A tryptophan, accompanied by several arginines and leucines, marked the site on the target, a protein-tyrosine-phosphatase from Hyphomicrobiales.

The target sequence: MTEPKIVAFVCLHGSAKSLIAAEYFSRLAQARGLELSGTTSGPEPDAEVPSNVIEGLLGRGIDARHRVPERVSAPALARAGHIVSFGCDLDGFVGANRAIERWDDCPAVSDDFDIAWTFITGRVGQLFDRLTAEV

The starting minibinder, of 64 residues: QFFSLSPEEILELMEQIFEEFYRYLKENGISPAKNEAFYALAEAQQELYELFGEYGIEQRRRRQ

The two are predicted to dock like this:
Amino acid sequence: MTEPKIVAFVCLHGSAKSLIAAEYFSRLAQARGLELSGTTSGPEPDAEVPSNVIEGLLGRGIDARHRVPERVSAPALARAGHIVSFGCDLDGFVGANRAIERWDDCPAVSDDFDIAWTFITGRVGQLFDRLTAEV
Amino acid sequence: QFFSLSPEEILELMEQIFEEFYRYLKENGISPAKNEAFYALAEAQQELYELFGEYGIEQRRRRQ
Repeated sequence: MTEPKIVAFVCLHGSAKSLIAAEYFSRLAQARGLELSGTTSGPEPDAEVPSNVIEGLLGRGIDARHRVPERVSAPALARAGHIVSFGCDLDGFVGANRAIERWDDCPAVSDDFDIAWTFITGRVGQLFDRLTAEV
Repeated sequence: QFFSLSPEEILELMEQIFEEFYRYLKENGISPAKNEAFYALAEAQQELYELFGEYGIEQRRRRQ
């Protein structure tokens, strides 16, 4: 099985859960020199990344001030080797048979950034290990 | 022989130190998010991830 190049992370607004996941996934890939990347999008994107997310990511060494939440697109999801959803509806953006990994139990970032970070990075780490488990 | 860490272990320790320092300042009423120096540190840390990634590529190439 060939290594996927893109993992698409999708949450409702494309500005918190999916952004955290994509940033951490890309950090892991960069640290290993691997051609893997995470993307962020949402069916109802915010105009900007919320300030609590920007501040929380800075506390983890990630500068997100220049990120702009992006609308999910069917062509972009079709190019992704793997799709993770944080509980948003992707009907109309993916084929009926497309496998989607669902992390519907992710805590709200607005309730506690550190709890959400720990949940997301734990799941992303496990996913990264599965996708890179080849010798 | 001195103790040595893998590149991944070094990166994890650097992450922990940055996170503890940021949290300590914030909890003591200093707002790192309003200080450009902390964004510069975040950018420097990102460059170090890229450097360690380049090291891993070079080590794999030498084995081939």

All structures and outcomes were computed predictions, and none was confirmed by experiment.

The first design made the change E15→Y in helix 1 of the binder, which had no reliable placement on the target to begin with. Our calculations indicated that the change was roughly neutral toward complex formation. The placement stayed uncertain, and the starting sequence remained the running best.

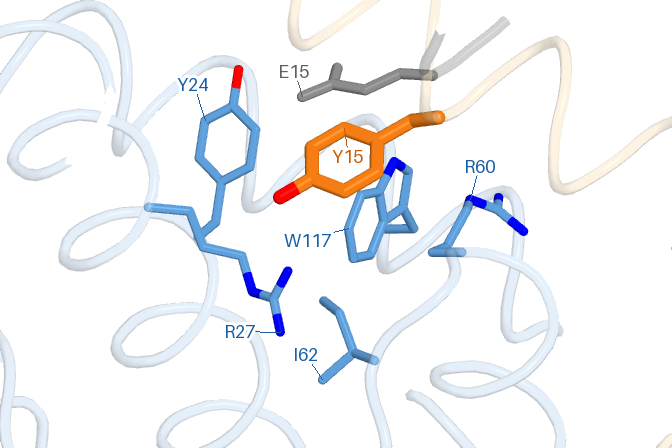
E15→Y near target Y24, R27, R60 and W117, with the old side chain gray, the new one orange and target residues blue. Dashes in these pictures mark polar contacts in a single prediction; the text goes by what most predictions agree on, which may be fewer bonds.

The next design shortened an acidic side chain in helix 2 with E50→D, where no contacts could yet be assigned. According to the structural model, this increased binding, and the design became the running best. The binder now adopted a defined position, with D50 resting against target Q30 and hydrogen bonding to it. The shorter side chain may have held its carboxylate at a better distance from that amide.

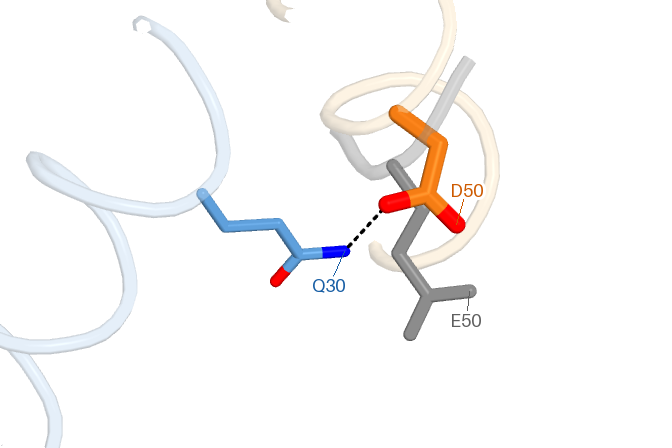
E50→D beside target Q30.

F18→Y and E19→I came together in helix 1. Binder F18 had lain across target G59, R60 and G61, while E19 had formed a salt bridge with that arginine. Carrying both changes, the modelled complex appeared far less stable than the running best. No dependable arrangement remained to show whether the added hydroxyl or the branched isoleucine was responsible.

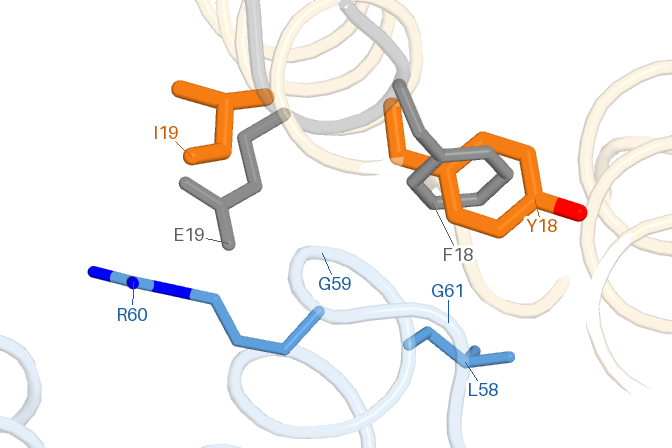
F18→Y and E19→I with target L58, G59, R60 and G61.

E19→L alone replaced the same glutamate, the salt-bridge partner of target R60. Our calculations indicated that it favored complex formation, and it was carried forward. L19 packed against target G59 and R60, and binder R23 gained a salt bridge to target D114. An arginine has a nonpolar stem as well as a charged tip, so covering it, together with the new ion pair, probably made up for the lost charge.

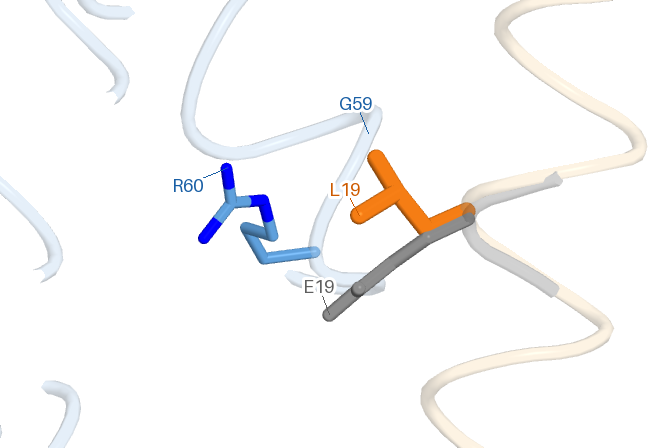
E19→L beside target G59 and R60.

F52→V reduced a helix 2 side chain that had only grazed target A31. In the structural model, binding was essentially unaffected, and the running best stood. V52 brushed target Q30. Gains elsewhere, including a salt bridge from binder R61 to target E35, may have offset the loss of hydrogen bonds from binder Y22 and Q46.

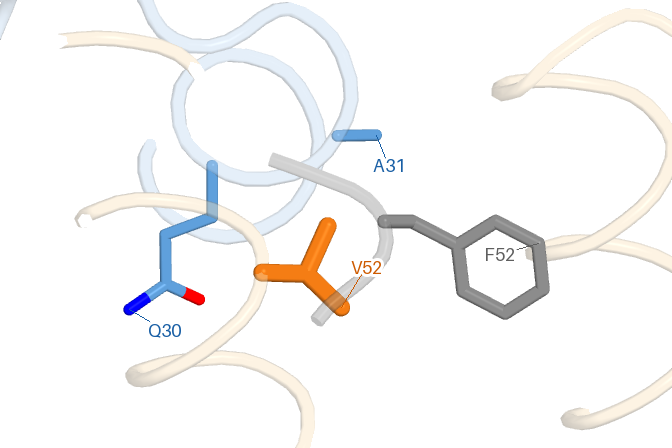
F52→V near target Q30 and A31.

P32→L and Q46→Y changed a loop proline that had skimmed target L58 and a helix 2 glutamine that had hydrogen bonded to target Q30. With this pair, the predicted complex appeared much less stable than the running best. The binder could no longer be placed reliably. Either a looser loop or the loss of the glutamine pairing could have contributed.

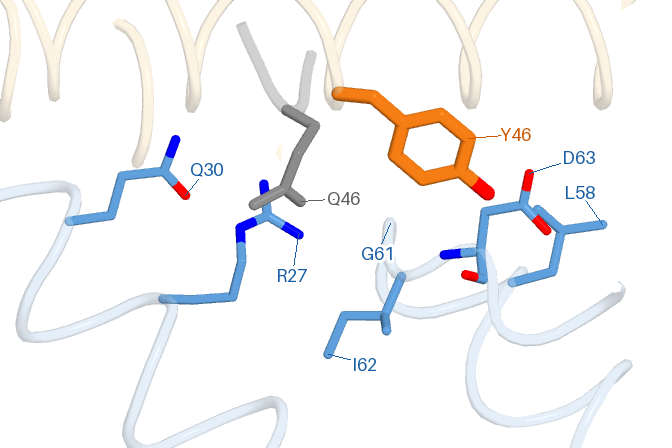
Q46→Y among target R27, Q30, L58, G61 and D63.

F38→Y and R60→L both lay in helix 2. Binder F38 had leaned on target L58, and binder R60 had hydrogen bonded to the backbone of target R32 and G33. Our calculations indicated that the pair strongly disfavored complex formation. No trustworthy placement emerged. A leucine side chain cannot donate those hydrogen bonds, although its effect was not separated from that of the tyrosine.

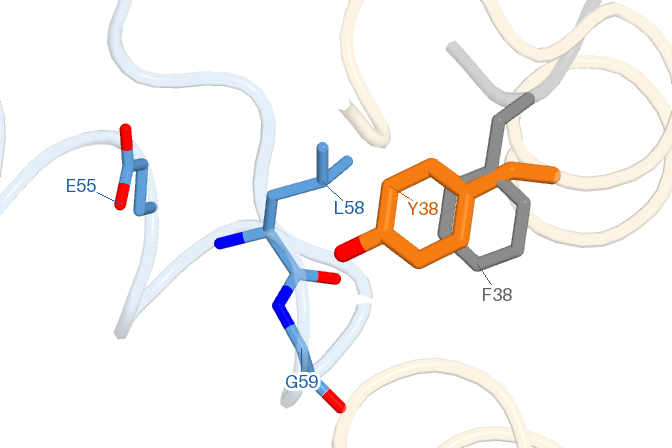
F38→Y, laid onto the earlier design's pose, near target E55, L58 and G59.

P32→F and A33→E altered the binder loop, where P32 had lightly met target L58 and A33 had sat against target E55. According to the structural model, binding decreased sharply. Neither new residue kept a consistent contact, and binder D50 lost its packing on target Q30. Repulsion between the new glutamate and target E55 was one plausible cause, and a reshaped loop another.

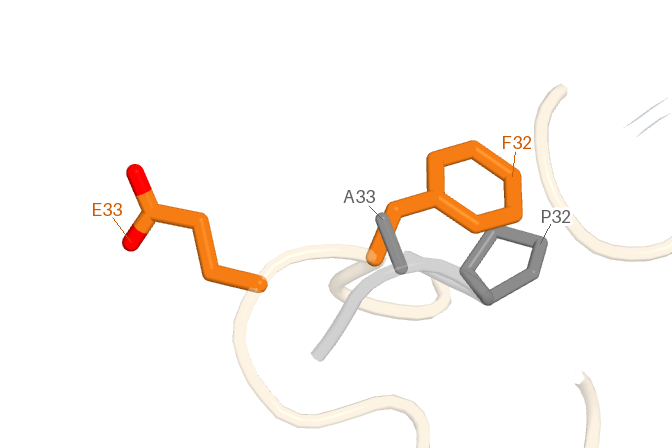
A33→E and P32→F, with the old binder laid onto the new pose and no target residue close enough to draw.

L11→I, F52→V and G56→E changed three marginal contacts: binder L11 and F52 had just reached target A31, and G56 had just reached target R32. Carrying all three, the computed complex appeared more stable than the running best and replaced it. I11 nestled against target R27, L28 and A31, V52 packed on the same alanine, and E56 formed a salt bridge with target R32. Binder P7 also settled onto target A31 and R32. Since F52→V alone had been neutral, the gain probably required at least one of the other changes.

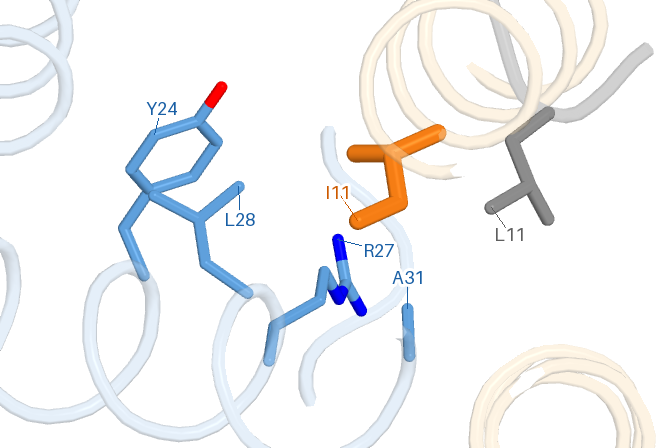
L11→I with target Y24, R27, L28 and A31.

S6→W put a large ring in place of a binder loop serine that had made faint contact with target R32. Our calculations indicated that it heavily disfavored complex formation. W6 found no lasting partner, and neighboring P7 lost its hold on target A31 and R32. The bulk may have kept the start of helix 1 from seating closely.

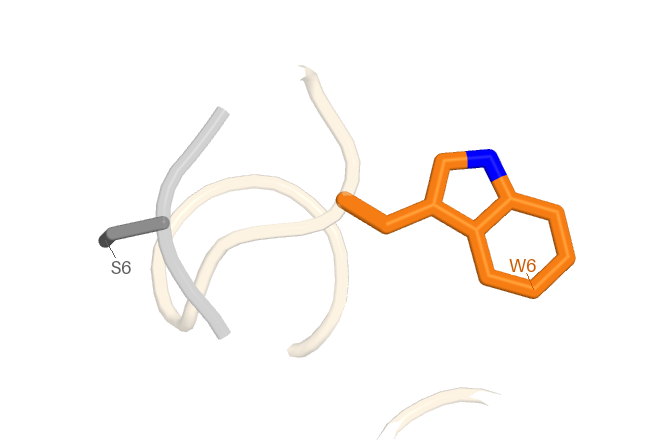
S6→W, with the old binder laid onto the new pose and no target residue within drawing distance.

Y39→I and G53→F came next, both in helix 2. Binder Y39 had spanned target L58, D63 and R65, while G53 had skirted target Q30 through G33. The structural model predicted a large decrease in binding and gave no clear placement. Isoleucine may have lacked the reach of the ring, or phenylalanine may have crowded a close approach that glycine allowed.

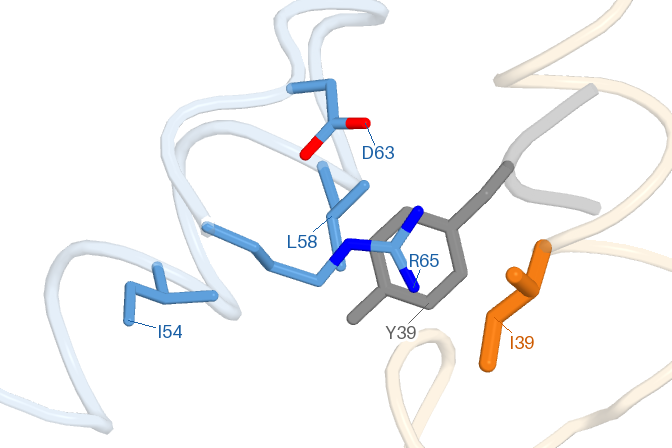
Y39→I near target I54, L58, D63 and R65.

F18→A, L19→A and Y22→H trimmed three helix 1 side chains that together had covered target L58 through G61, with Y22 also hydrogen bonding to the backbone of target E55. With these changes, the modelled complex appeared far less stable than the running best. A18 touched target R60, A19 scarcely reached target G59, and H22 kept only the contact with that glycine. Glycines leave backbone exposed, and the smaller side chains likely covered it poorly.

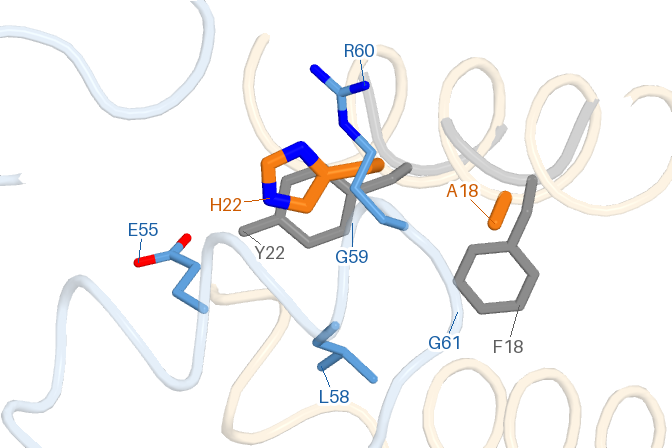
F18→A and Y22→H with target E55 and L58 through G61.

F18→Y was then paired with E36→Q. Binder F18 had rested on target G59 and G61, and E36 had made a salt bridge with target R65. Our calculations indicated that the pair strongly disfavored complex formation. Y18 contacted target R60 and G61, Q36 had no stable partner, and the bridge from binder R23 to target D114 disappeared. Both designs containing Y18 had fared badly, which cast suspicion on the hydroxyl without isolating it.

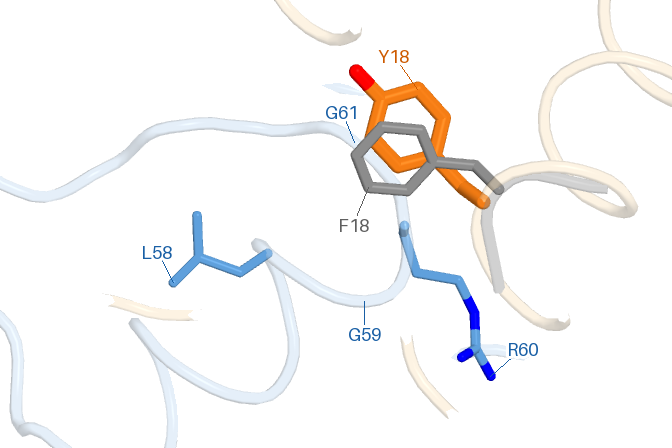
F18→Y beside target L58 through G61.

E15→I and D50→H removed two binder carboxylates, the first paired with target R27 and the second hydrogen bonded to target Q30. According to the structural model, binding fell steeply. I15 packed against target Y24, R60 and W117. H50 touched target Q30 without a hydrogen bond, and binder Q46 and Y49 each lost a contact with that glutamine. The new nonpolar packing apparently could not replace the polar interactions.

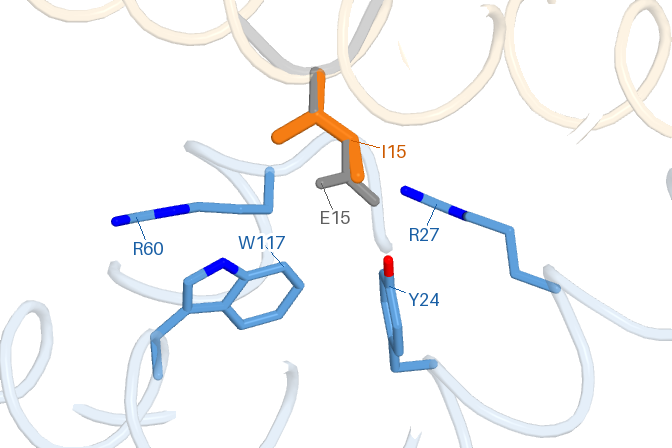
E15→I among target Y24, R27, R60 and W117.

I11→M, E15→D and V52→A were made together. Binder I11 had contacted target R27, L28 and A31, with E15 bridging to the arginine and V52 lying against the alanine. Carrying these changes, the predicted complex appeared less stable than the running best. D15 kept the salt bridge, but M11 made no persistent contact, A52 hardly reached target A31, and binder P7 lost its packing. Poorer nonpolar fit seemed the likeliest explanation.

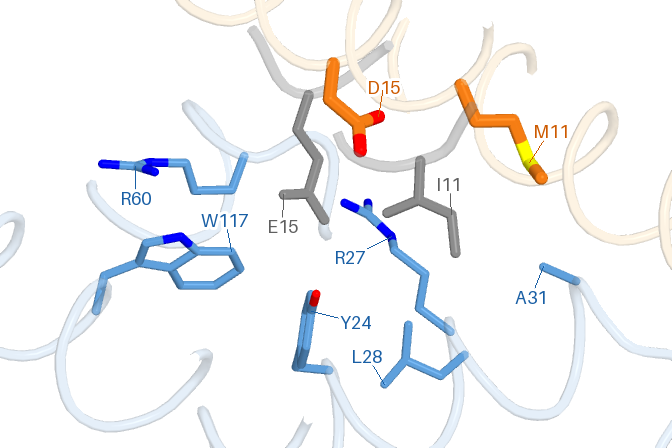
I11→M and E15→D with target Y24, R27, L28, A31, R60 and W117.

F38→M and A42→V changed helix 2 residues that had lain against target L58 and G61, respectively. Our calculations indicated that the pair favored complex formation, and it was kept. Both new residues retained those partners. Binder L19 traded packing on target G59 for a backbone-to-backbone hydrogen bond, F18 regained target R60, and Y22 packed on target E55 while losing its bond to that backbone. A flexible methionine and a fuller valine may have adjusted how both helices sat, though neither was tested alone.

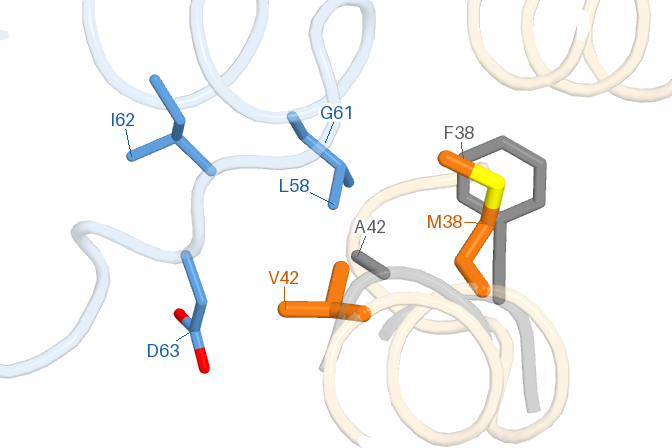
A42→V and F38→M near target L58, G61, I62 and D63.

That design was the best overall and was predicted to bind far better than the start. It carried L11→I, E19→L, F38→M, A42→V, E50→D, F52→V and G56→E, and its interface was modelled with confidence.

The final sequence: QFFSLSPEEIIELMEQIFLEFYRYLKENGISPAKNEAMYALVEAQQELYDLVGEYEIEQRRRRQ

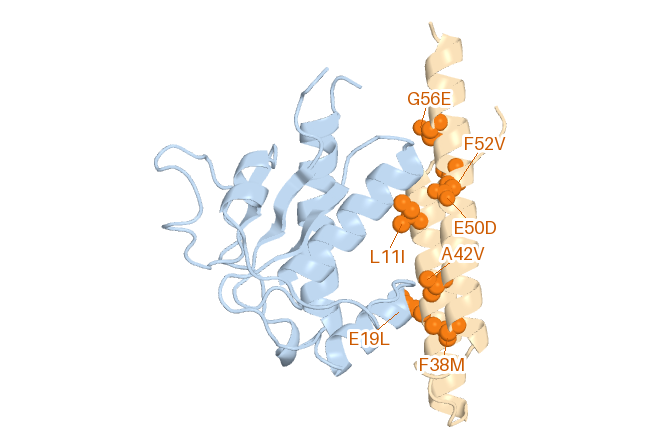
The whole final complex, with the target pale blue, the binder pale orange and side chains that differ from the start as orange spheres.

The predictions favored nonpolar cover over two target patches. The stretch from target L58 to G61 took aromatic side chains at binder F18, Y22 and Y39 and aliphatic ones at L19, M38 and V42. The patch around target A31 took the compact binder residues P7, I11 and V52.

Around these patches, the predictions favored matched polar groups. Binder E8 and E56 paired with target R32, while binder E15 ended up bridging to target R60 and hydrogen bonding to W117. Target Q30 was held by binder Q46, Y49 and D50, where the shorter acid did better than glutamate. Binder Q45 and R60 supplied hydrogen bonds to the backbone of target loops.

The clearest thing to avoid was tryptophan at binder position 6. With less certainty, because the changes came in groups, the predictions also favored keeping the binder's P32–A33 loop and small G53, avoiding tyrosine at positions 18 and 38, and neither shrinking its aromatic cover nor removing its partners for the target's arginines and Q30.